Side-chain replacements in a minibinder against a helix-turn-helix domain protein

The target is a helix-turn-helix domain protein from Taylorella asinigenitalis.

Target sequence: MKASNFDVDSILNALIQDDPELKNHKKELKASLIQCKNKVFARKTVIDKNRVSNIRKKVGLSQSQFANQIGVSTSTLKSWEQGQRNPSGCALKLLNLIEKRPEIIDDL

Starting binder sequence: SLPPRRELVEFNADLVVESPLLWAYFERMRGKPGSRGLRVFMGSVMSEFPEFAEAARIELTEDGELPEAEAQAMVDELLAAADAQ

Predicted starting complex, target first:
Amino acid sequence: MKASNFDVDSILNALIQDDPELKNHKKELKASLIQCKNKVFARKTVIDKNRVSNIRKKVGLSQSQFANQIGVSTSTLKSWEQGQRNPSGCALKLLNLIEKRPEIIDDL
Amino acid sequence: SLPPRRELVEFNADLVVESPLLWAYFERMRGKPGSRGLRVFMGSVMSEFPEFAEAARIELTEDGELPEAEAQAMVDELLAAADAQ
């Protein structure tokens, strides 16, 4: 049963298949992959919680102004910035574009 | 010449830089056909965190000067490698 997209045992087996010498370091390698997984999860949490707020602040708008510009309710934007919900679909694509090219906010 | 760590940082987070064993593996596998472990690892990160896949696609187009379709194809290939495991 697959519990997450970062499957340490599956990654470990693929690494050993590429380089059989790693079999002699299996325990240490598994510990390293677990550390990477923990760091990846911690990094995702920080990015998700603060990312939308950081994009909004980069373009210099209030929550209500930014919500209006991107076509969502202020309540929705607040829920994203508080980590209660994650943006998806078109909103996520638009946020990615604004993050890369903040100047487009004026054309929305 | 350049360590594999730099290439990984340019596409995604620096997840492997704190593991000497993983870093040494990636350096040995750099440029080798059949680097399945590297592709599975990268795909697993991108599948778990879509923002890393998006960042990699942008870096491939902007810094790597690849056409957008080619950059997306490389990201899709890495995602597929993780799913095939």
């Amino acid at each position: 049963m697959k519990a997450s997209n970062f499957d340490v045992d599956s990654i470990l087996n693929a690494l050993i298949q590429d380089d059989p010498e790693l079999k002699n370091h299996k325990k240490e390698l598994k510990a390293s992959l677990i550390q990477c997984k923990n760091k990846v999860f911690a990094r995702k949490t920080v990015i998700d919680k603060n990312r939308v707020s950081n994009i909004r602040k980069k373009v210099g708008l209030s929550q209500s102004q930014f919500a209006n510009q991107i076509g969502v309710s202020t309540s929705t934007l607040k829920s994203w910035e508080q980590g209660q919900r994650n943006p998806s679909g078109c909103a996520l694509k638009l946020l990615n574009l604004i993050e890369k090219r903040p100047e487009i906010i004026d054309d929305l | 010449s350049l360590p594999p760590r730099r290439e990984l940082v340019e596409f995604n987070a620096d997840l492997v830089v704190e593991s000497p064993l993983l870093w040494a593996y990636f350096e040995r596998m750099r440029g080798k056909p059949g680097s399945r472990g590297l592709r599975v690892f990268m795909g697993s990160v991108m599948s778990e965190f879509p923002e890393f896949a998006e960042a990699a696609r942008i870096e491939l187009t902007e810094d790597g000067e690849l056409p957008e379709a080619e950059a997306q194809a490389m990201v899709d290939e890495l995602l597929a490698a993780a799913d095939a495991q």

Every binding outcome below is computed from a predicted structure, and neither structures nor outcomes are measured.

(1) The E54L variant is predicted to keep roughly the affinity of its parent, the starting design. Leucine removes a negative charge from binder helix 4, but neither design docks in a reliable orientation, so no contacts can be assigned. The replacement is not kept.

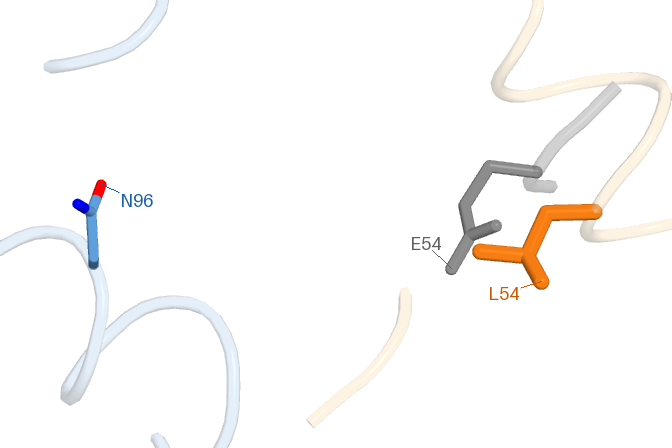
E54L near target N96, with the old side chain in gray, the new one in orange and the target in blue. Throughout, dashed lines are the polar contacts of just the one model drawn; the discussion ignores those that don't recur across predictions.

(2) The complex with the binder bearing L38A+F41I is predicted to be looser than with the parent, and the pair is dropped. Both replacements shrink hydrophobic side chains in helix 3. This may remove useful packing surface, although neither model is certain enough to show it.

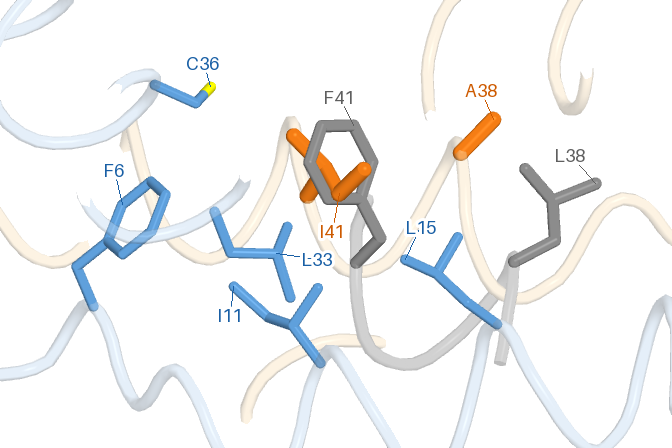
L38A+F41I with target F6, I11, L15, L33 and C36.

(3) For E18D, the model returns essentially unaltered binding. Whereas the parent has no settled placement, the shorter acid in this binder loop forms a salt bridge with target K39. The bridge brings no evident advantage, and the parent stays.

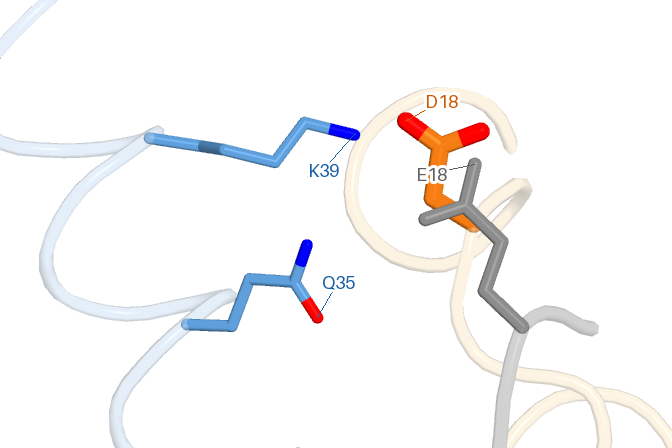
E18D with target Q35 and K39.

(4) In the R28M+Q85M variant, the predicted interaction is weakened. Methionines replace a charged residue in helix 2 and the polar residue at the binder's C-terminus. No dependable contacts explain the loss, and neither replacement is kept.

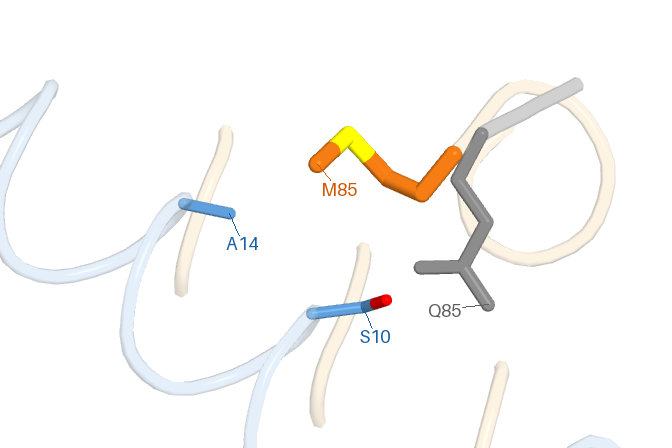
Q85M with target S10 and A14, the parent overlaid on the new pose.

(5) The M29R+F52E variant is expected to retain about the parent's affinity and is set aside. Where the parent offers no reliable contacts, binder R29 in helix 2 forms a salt bridge with target D19, while binder E52 in helix 4 finds no consistent partner. Again, a new charge pair does not by itself signal a better design.

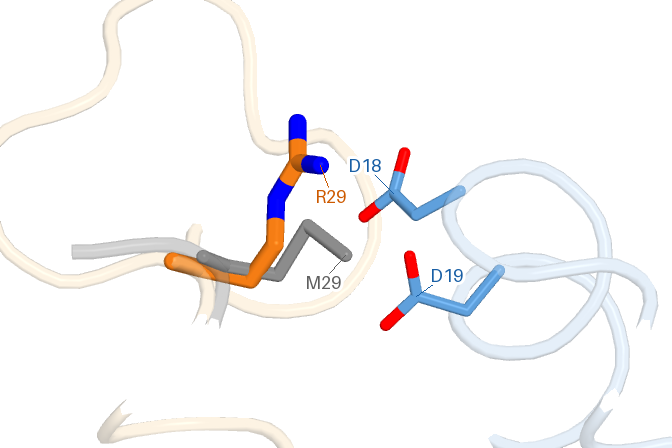
M29R with target D18 and D19, the parent overlaid on the new pose.

(6) With S44I, the modelled complex is looser than with the parent, so serine stays. A small hydroxyl side chain in helix 3 becomes a bulkier, branched hydrocarbon. The position may need small size or hydrogen bonding, but the docking is too uncertain to tell.

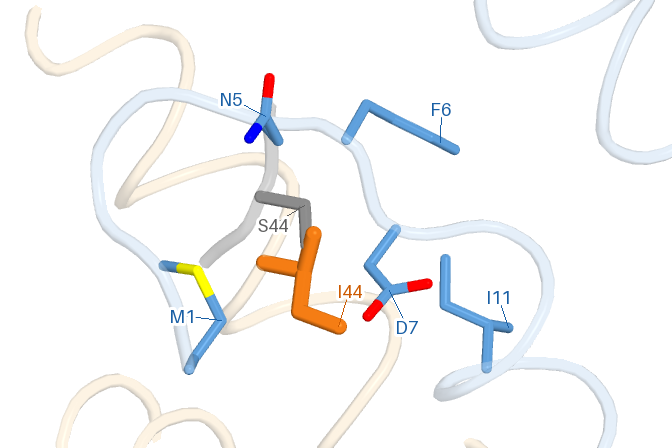
S44I with target M1, N5, F6, D7 and I11.

(7) The prediction for D14E+L22N is impaired binding, and the pair is discarded. It lengthens an acid in binder helix 1 and puts a polar residue of low helix propensity in helix 2. Losing the leucine is a plausible cost, but no trustworthy contacts confirm this.

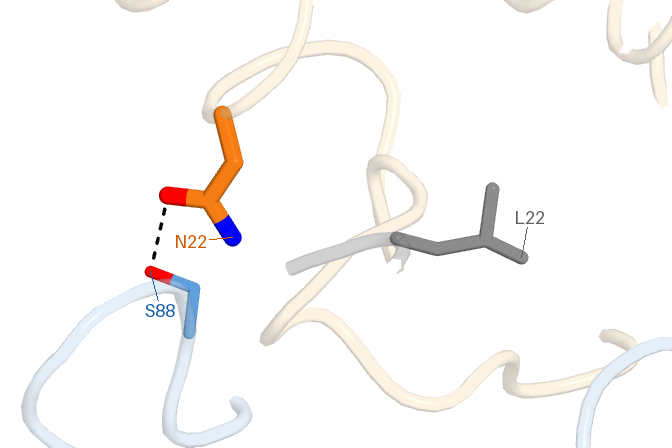
L22N near target S88, the parent overlaid on the new pose.

(8) In the A13Y+E54L variant, the computed interaction is more or less preserved. Adding an aromatic ring to helix 1 alongside the helix 4 leucine leaves the binder's position on the target unresolved. The parent is unchanged.

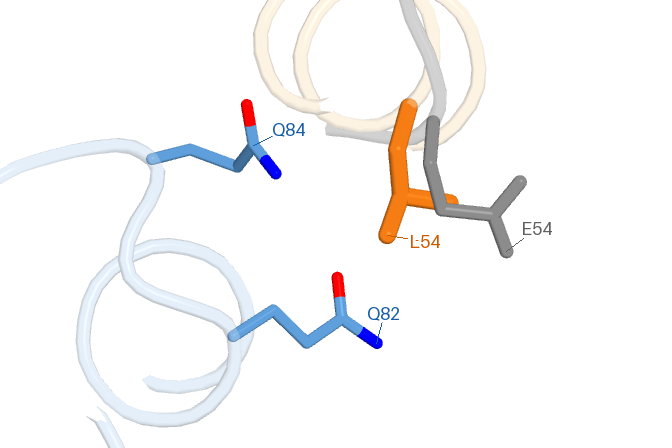
E54L with target Q82 and Q84, the parent overlaid on the new pose.

(9) The L22H+F41Y variant loses predicted affinity and is not kept. Both binder positions, in helices 2 and 3, become more polar, and the docking remains uncertain. With variants 2 and 7, this suggests a preference for the original hydrophobic residues, though neither position is tested alone.

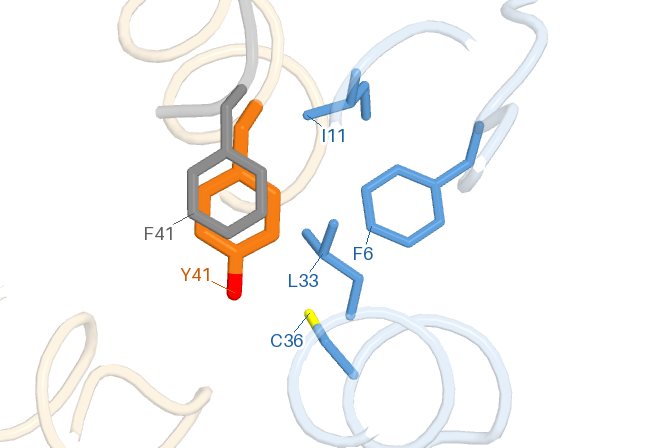
F41Y with target F6, I11, L33 and C36, the parent overlaid on the new pose.

(10) The complex with the binder bearing R28M+E48K is expected to be looser than with the parent, which stays. Helix 2 loses a positive charge and a charge in helix 3 is reversed, with no interpretable contacts before or after. R28M also appears in variant 4, which casts suspicion on it without isolating it.

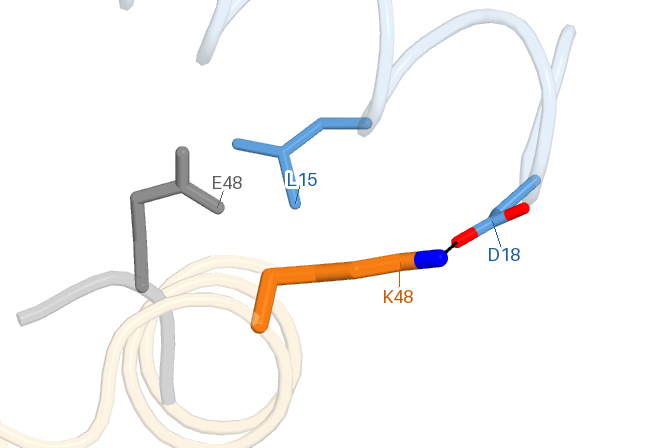
E48K with target L15 and D18, the parent overlaid on the new pose.

(11) For S44P+D83S, the model returns impaired binding, and both are dropped. Proline can disrupt helix 3 and, like isoleucine, removes the hydroxyl at position 44. Without a reliable structure, an effect of losing the acid in helix 5 cannot be excluded.

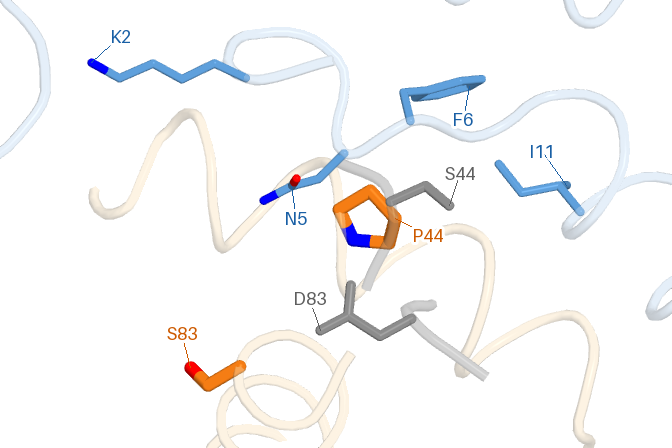
S44P+D83S with target K2, N5, F6 and I11.

(12) In the S47A+E51D variant, the predicted interaction is about the same. These mild replacements remove a hydroxyl from helix 3 and shorten an acid in helix 4. They do not settle the binder's placement and are not carried forward.

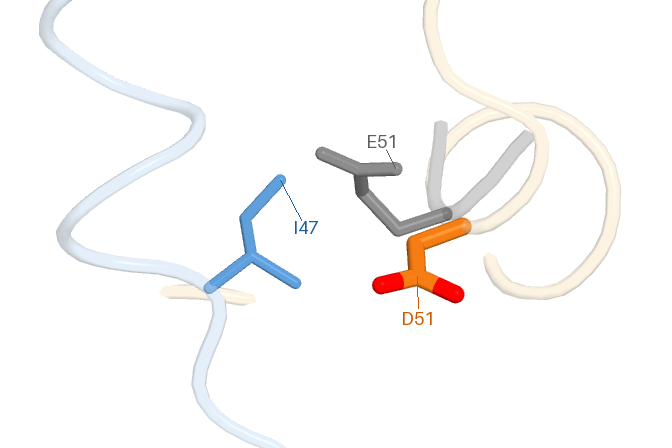
E51D near target I47, the parent overlaid on the new pose.

(13) The E18P+F52K variant roughly keeps its computed affinity, and the parent stays. Proline enters a binder loop and lysine replaces an aromatic ring in helix 4. Since neither design docks convincingly, this tolerance says little about a well-formed interface.

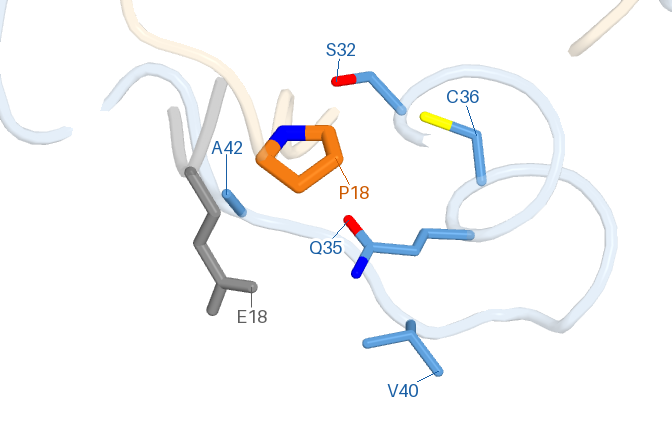
E18P with target S32, Q35, C36, V40 and A42, the parent overlaid on the new pose.

(14) With V40R+F52A, the predicted complex is about as tight as with the parent, and the pair is not adopted. Contacts do become discernible: binder R40 in helix 3 hydrogen-bonds to target S10 and rests against target I11. Binder A52 has no persistent contact.

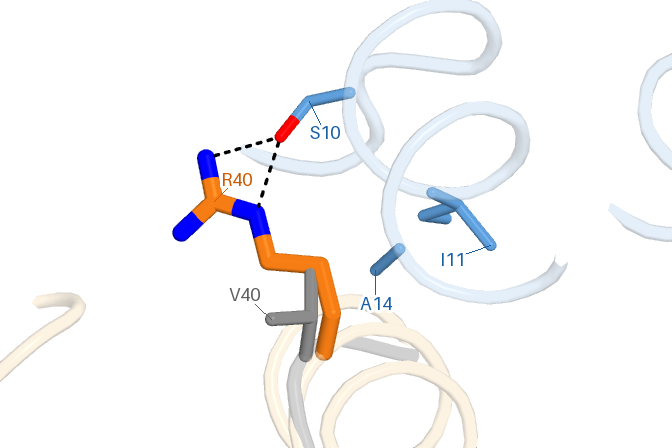
V40R with target S10, I11 and A14.

(15) The prediction for V40K+E48M is improved binding. In place of the parent's uncertain docking, binder K40 hydrogen-bonds to target S10 and lies against target S10 and I11. Further along helix 3, binder M48 meets target F6, V40 and F41, a hydrophobic group that should suit methionine better than glutamate. Arginine made similar contacts at position 40 without a net gain, which hints at E48M, but this pair cannot settle the credit. The variant becomes the parent.

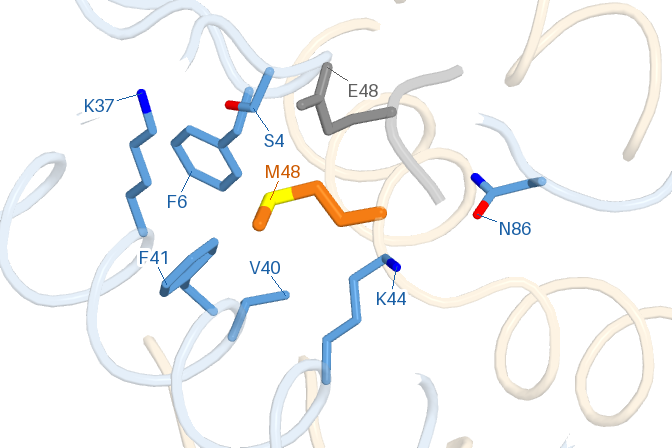
E48M with target residues including F6, K37, V40 and F41.

(16) In the N12F variant, the modelled interaction is strengthened. Neither side chain at this helix 1 position touches the target consistently, so direct contact does not explain the gain. The binder shifts: its V16 now lies against target C36 and V40, and its L15 leaves target V40 while gaining a backbone hydrogen bond to target R43. Phenylalanine may act indirectly, by altering how helix 1 sits. N12F is carried into the parent.

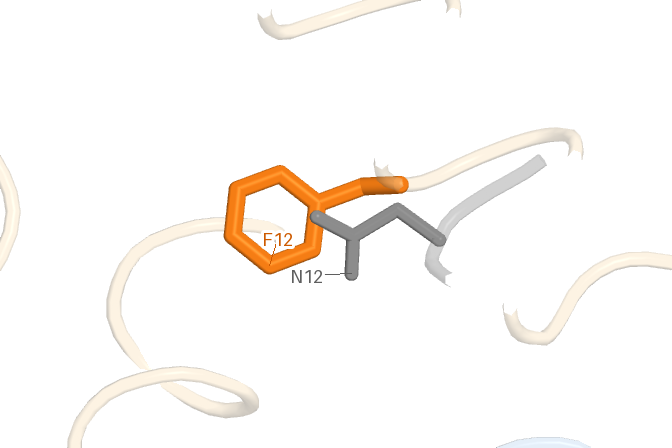
N12F, the parent overlaid on the new pose, with no target residue close enough to draw.

(17) The Y25K+F52V variant suffers a large loss of predicted affinity and is rejected. In the parent, binder Y25 in helix 2 lies against target L15, D18, D19 and L22 and hydrogen-bonds to that D18. Lysine retains only target D19, with which it forms a salt bridge. Binder F52 covers target V40, R43, K44 and I47, whereas valine merely grazes target F41. As the binder moves, its S35 gains a hydrogen bond to target D18, but its L15 loses target R43 and its V16 loses target C36. The new polar contacts apparently cannot replace the packing of two rings. Earlier pairs that changed position 52 were neutral, which may implicate Y25K, but they had a poorly docked parent.

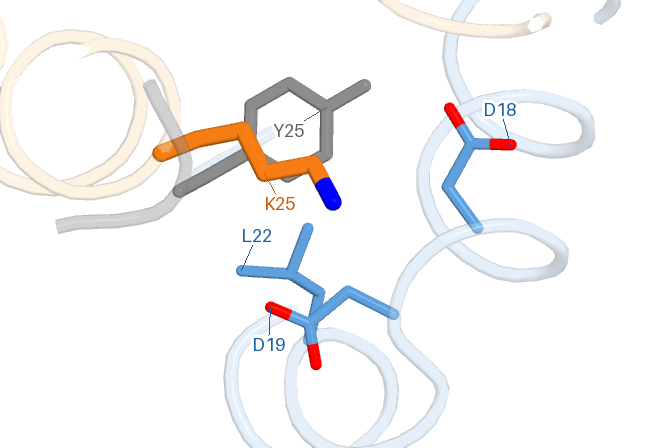
Y25K with target D18, D19 and L22, the parent overlaid on the new pose.

(18) The complex with the binder bearing M48E is predicted to be looser than with the parent. Methionine touches target N5, F6, K37, V40 and F41. Glutamate keeps only the first two, adding hydrogen bonds to target S4 and the target N5 backbone. The helix 1 contacts gained in variant 16 disappear, although binder L15 regains target V40 and binder K40 reaches target A14. This reversion isolates position 48 and suggests that nonpolar packing is worth more here than hydrogen bonds. Methionine stays.

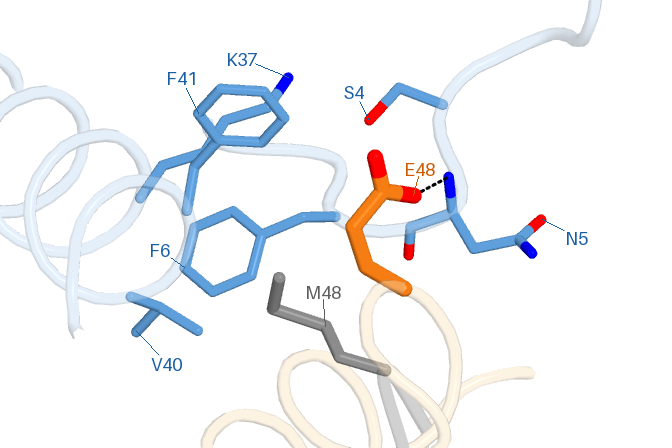
M48E with target S4, N5, F6, K37, V40 and F41.

(19) For S19H+K40L, the model returns improved binding, and both are kept. Binder S19, in a loop, only hydrogen-bonds to target S32, while the larger histidine lies against target S32, Q35 and C36 and bonds to the target V40 backbone. Binder L40 keeps lysine's packing against target S10 and I11 without the hydrogen bond. The binder shifts again: its L15 and V16 give up target R43 and C36, respectively, and both meet target F41, while its L15 forms a backbone-to-backbone hydrogen bond with target A42. Broader packing may explain the gain, but neither replacement can be credited alone.

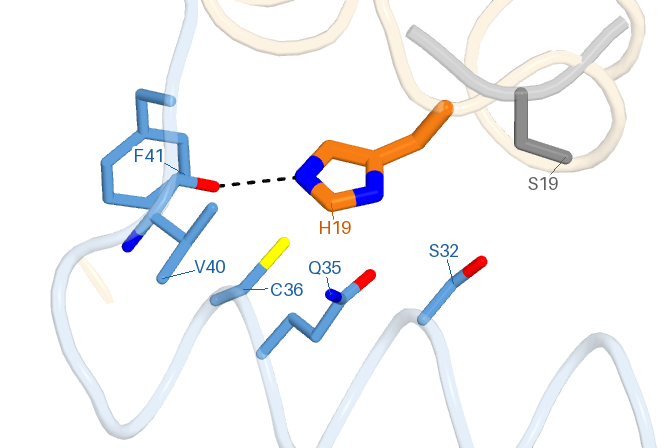
S19H with target S32, Q35, C36, V40 and F41, the parent overlaid on the new pose.

The best design is variant 19, which carries N12F+S19H+V40L+E48M relative to the start. Its predicted binding is far better than the starting design's, although confidence in its interface is only moderate.

Final binder sequence: SLPPRRELVEFFADLVVEHPLLWAYFERMRGKPGSRGLRLFMGSVMSMFPEFAEAARIELTEDGELPEAEAQAMVDELLAAADAQ

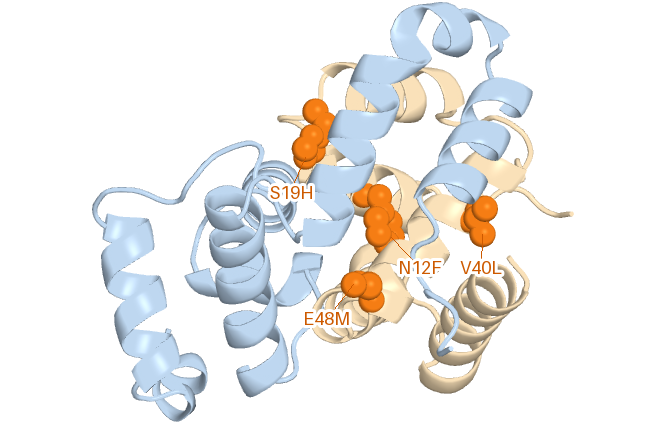
The whole final complex, with the target in pale blue, the binder in pale orange and side chains that differ from the start as orange spheres.

The predictions favor a binder that covers the target's hydrophobic surface. The clearest evidence is for methionine at binder position 48, which ends up against target F6, and for phenylalanine at position 12, which seems to act indirectly. Histidine at 19 and leucine at 40 are favored as a pair. So are the aromatic residues at 25, beside target L15, D18, D19 and L22, and at 52, finally against target K39 and F41. Binder L15 and V16 also cover target F41, while binder L22 and F41 share target L33, which may explain why the pairs that shrink these last two binder residues or make them polar fare worse.

Polar contacts complete the modelled interface. Binder S44 hydrogen-bonds to the target N5 backbone, consistent with a preference for a small hydroxyl side chain. Binder R28 pairs with target D19, and target D18 accepts hydrogen bonds from binder Y25, S35 and the backbone of binder G37 and L38. The predictions disfavor branched bulk and possibly proline at 44, glutamate at 48, and giving up broad aromatic or nonpolar packing for a salt bridge or hydrogen bond.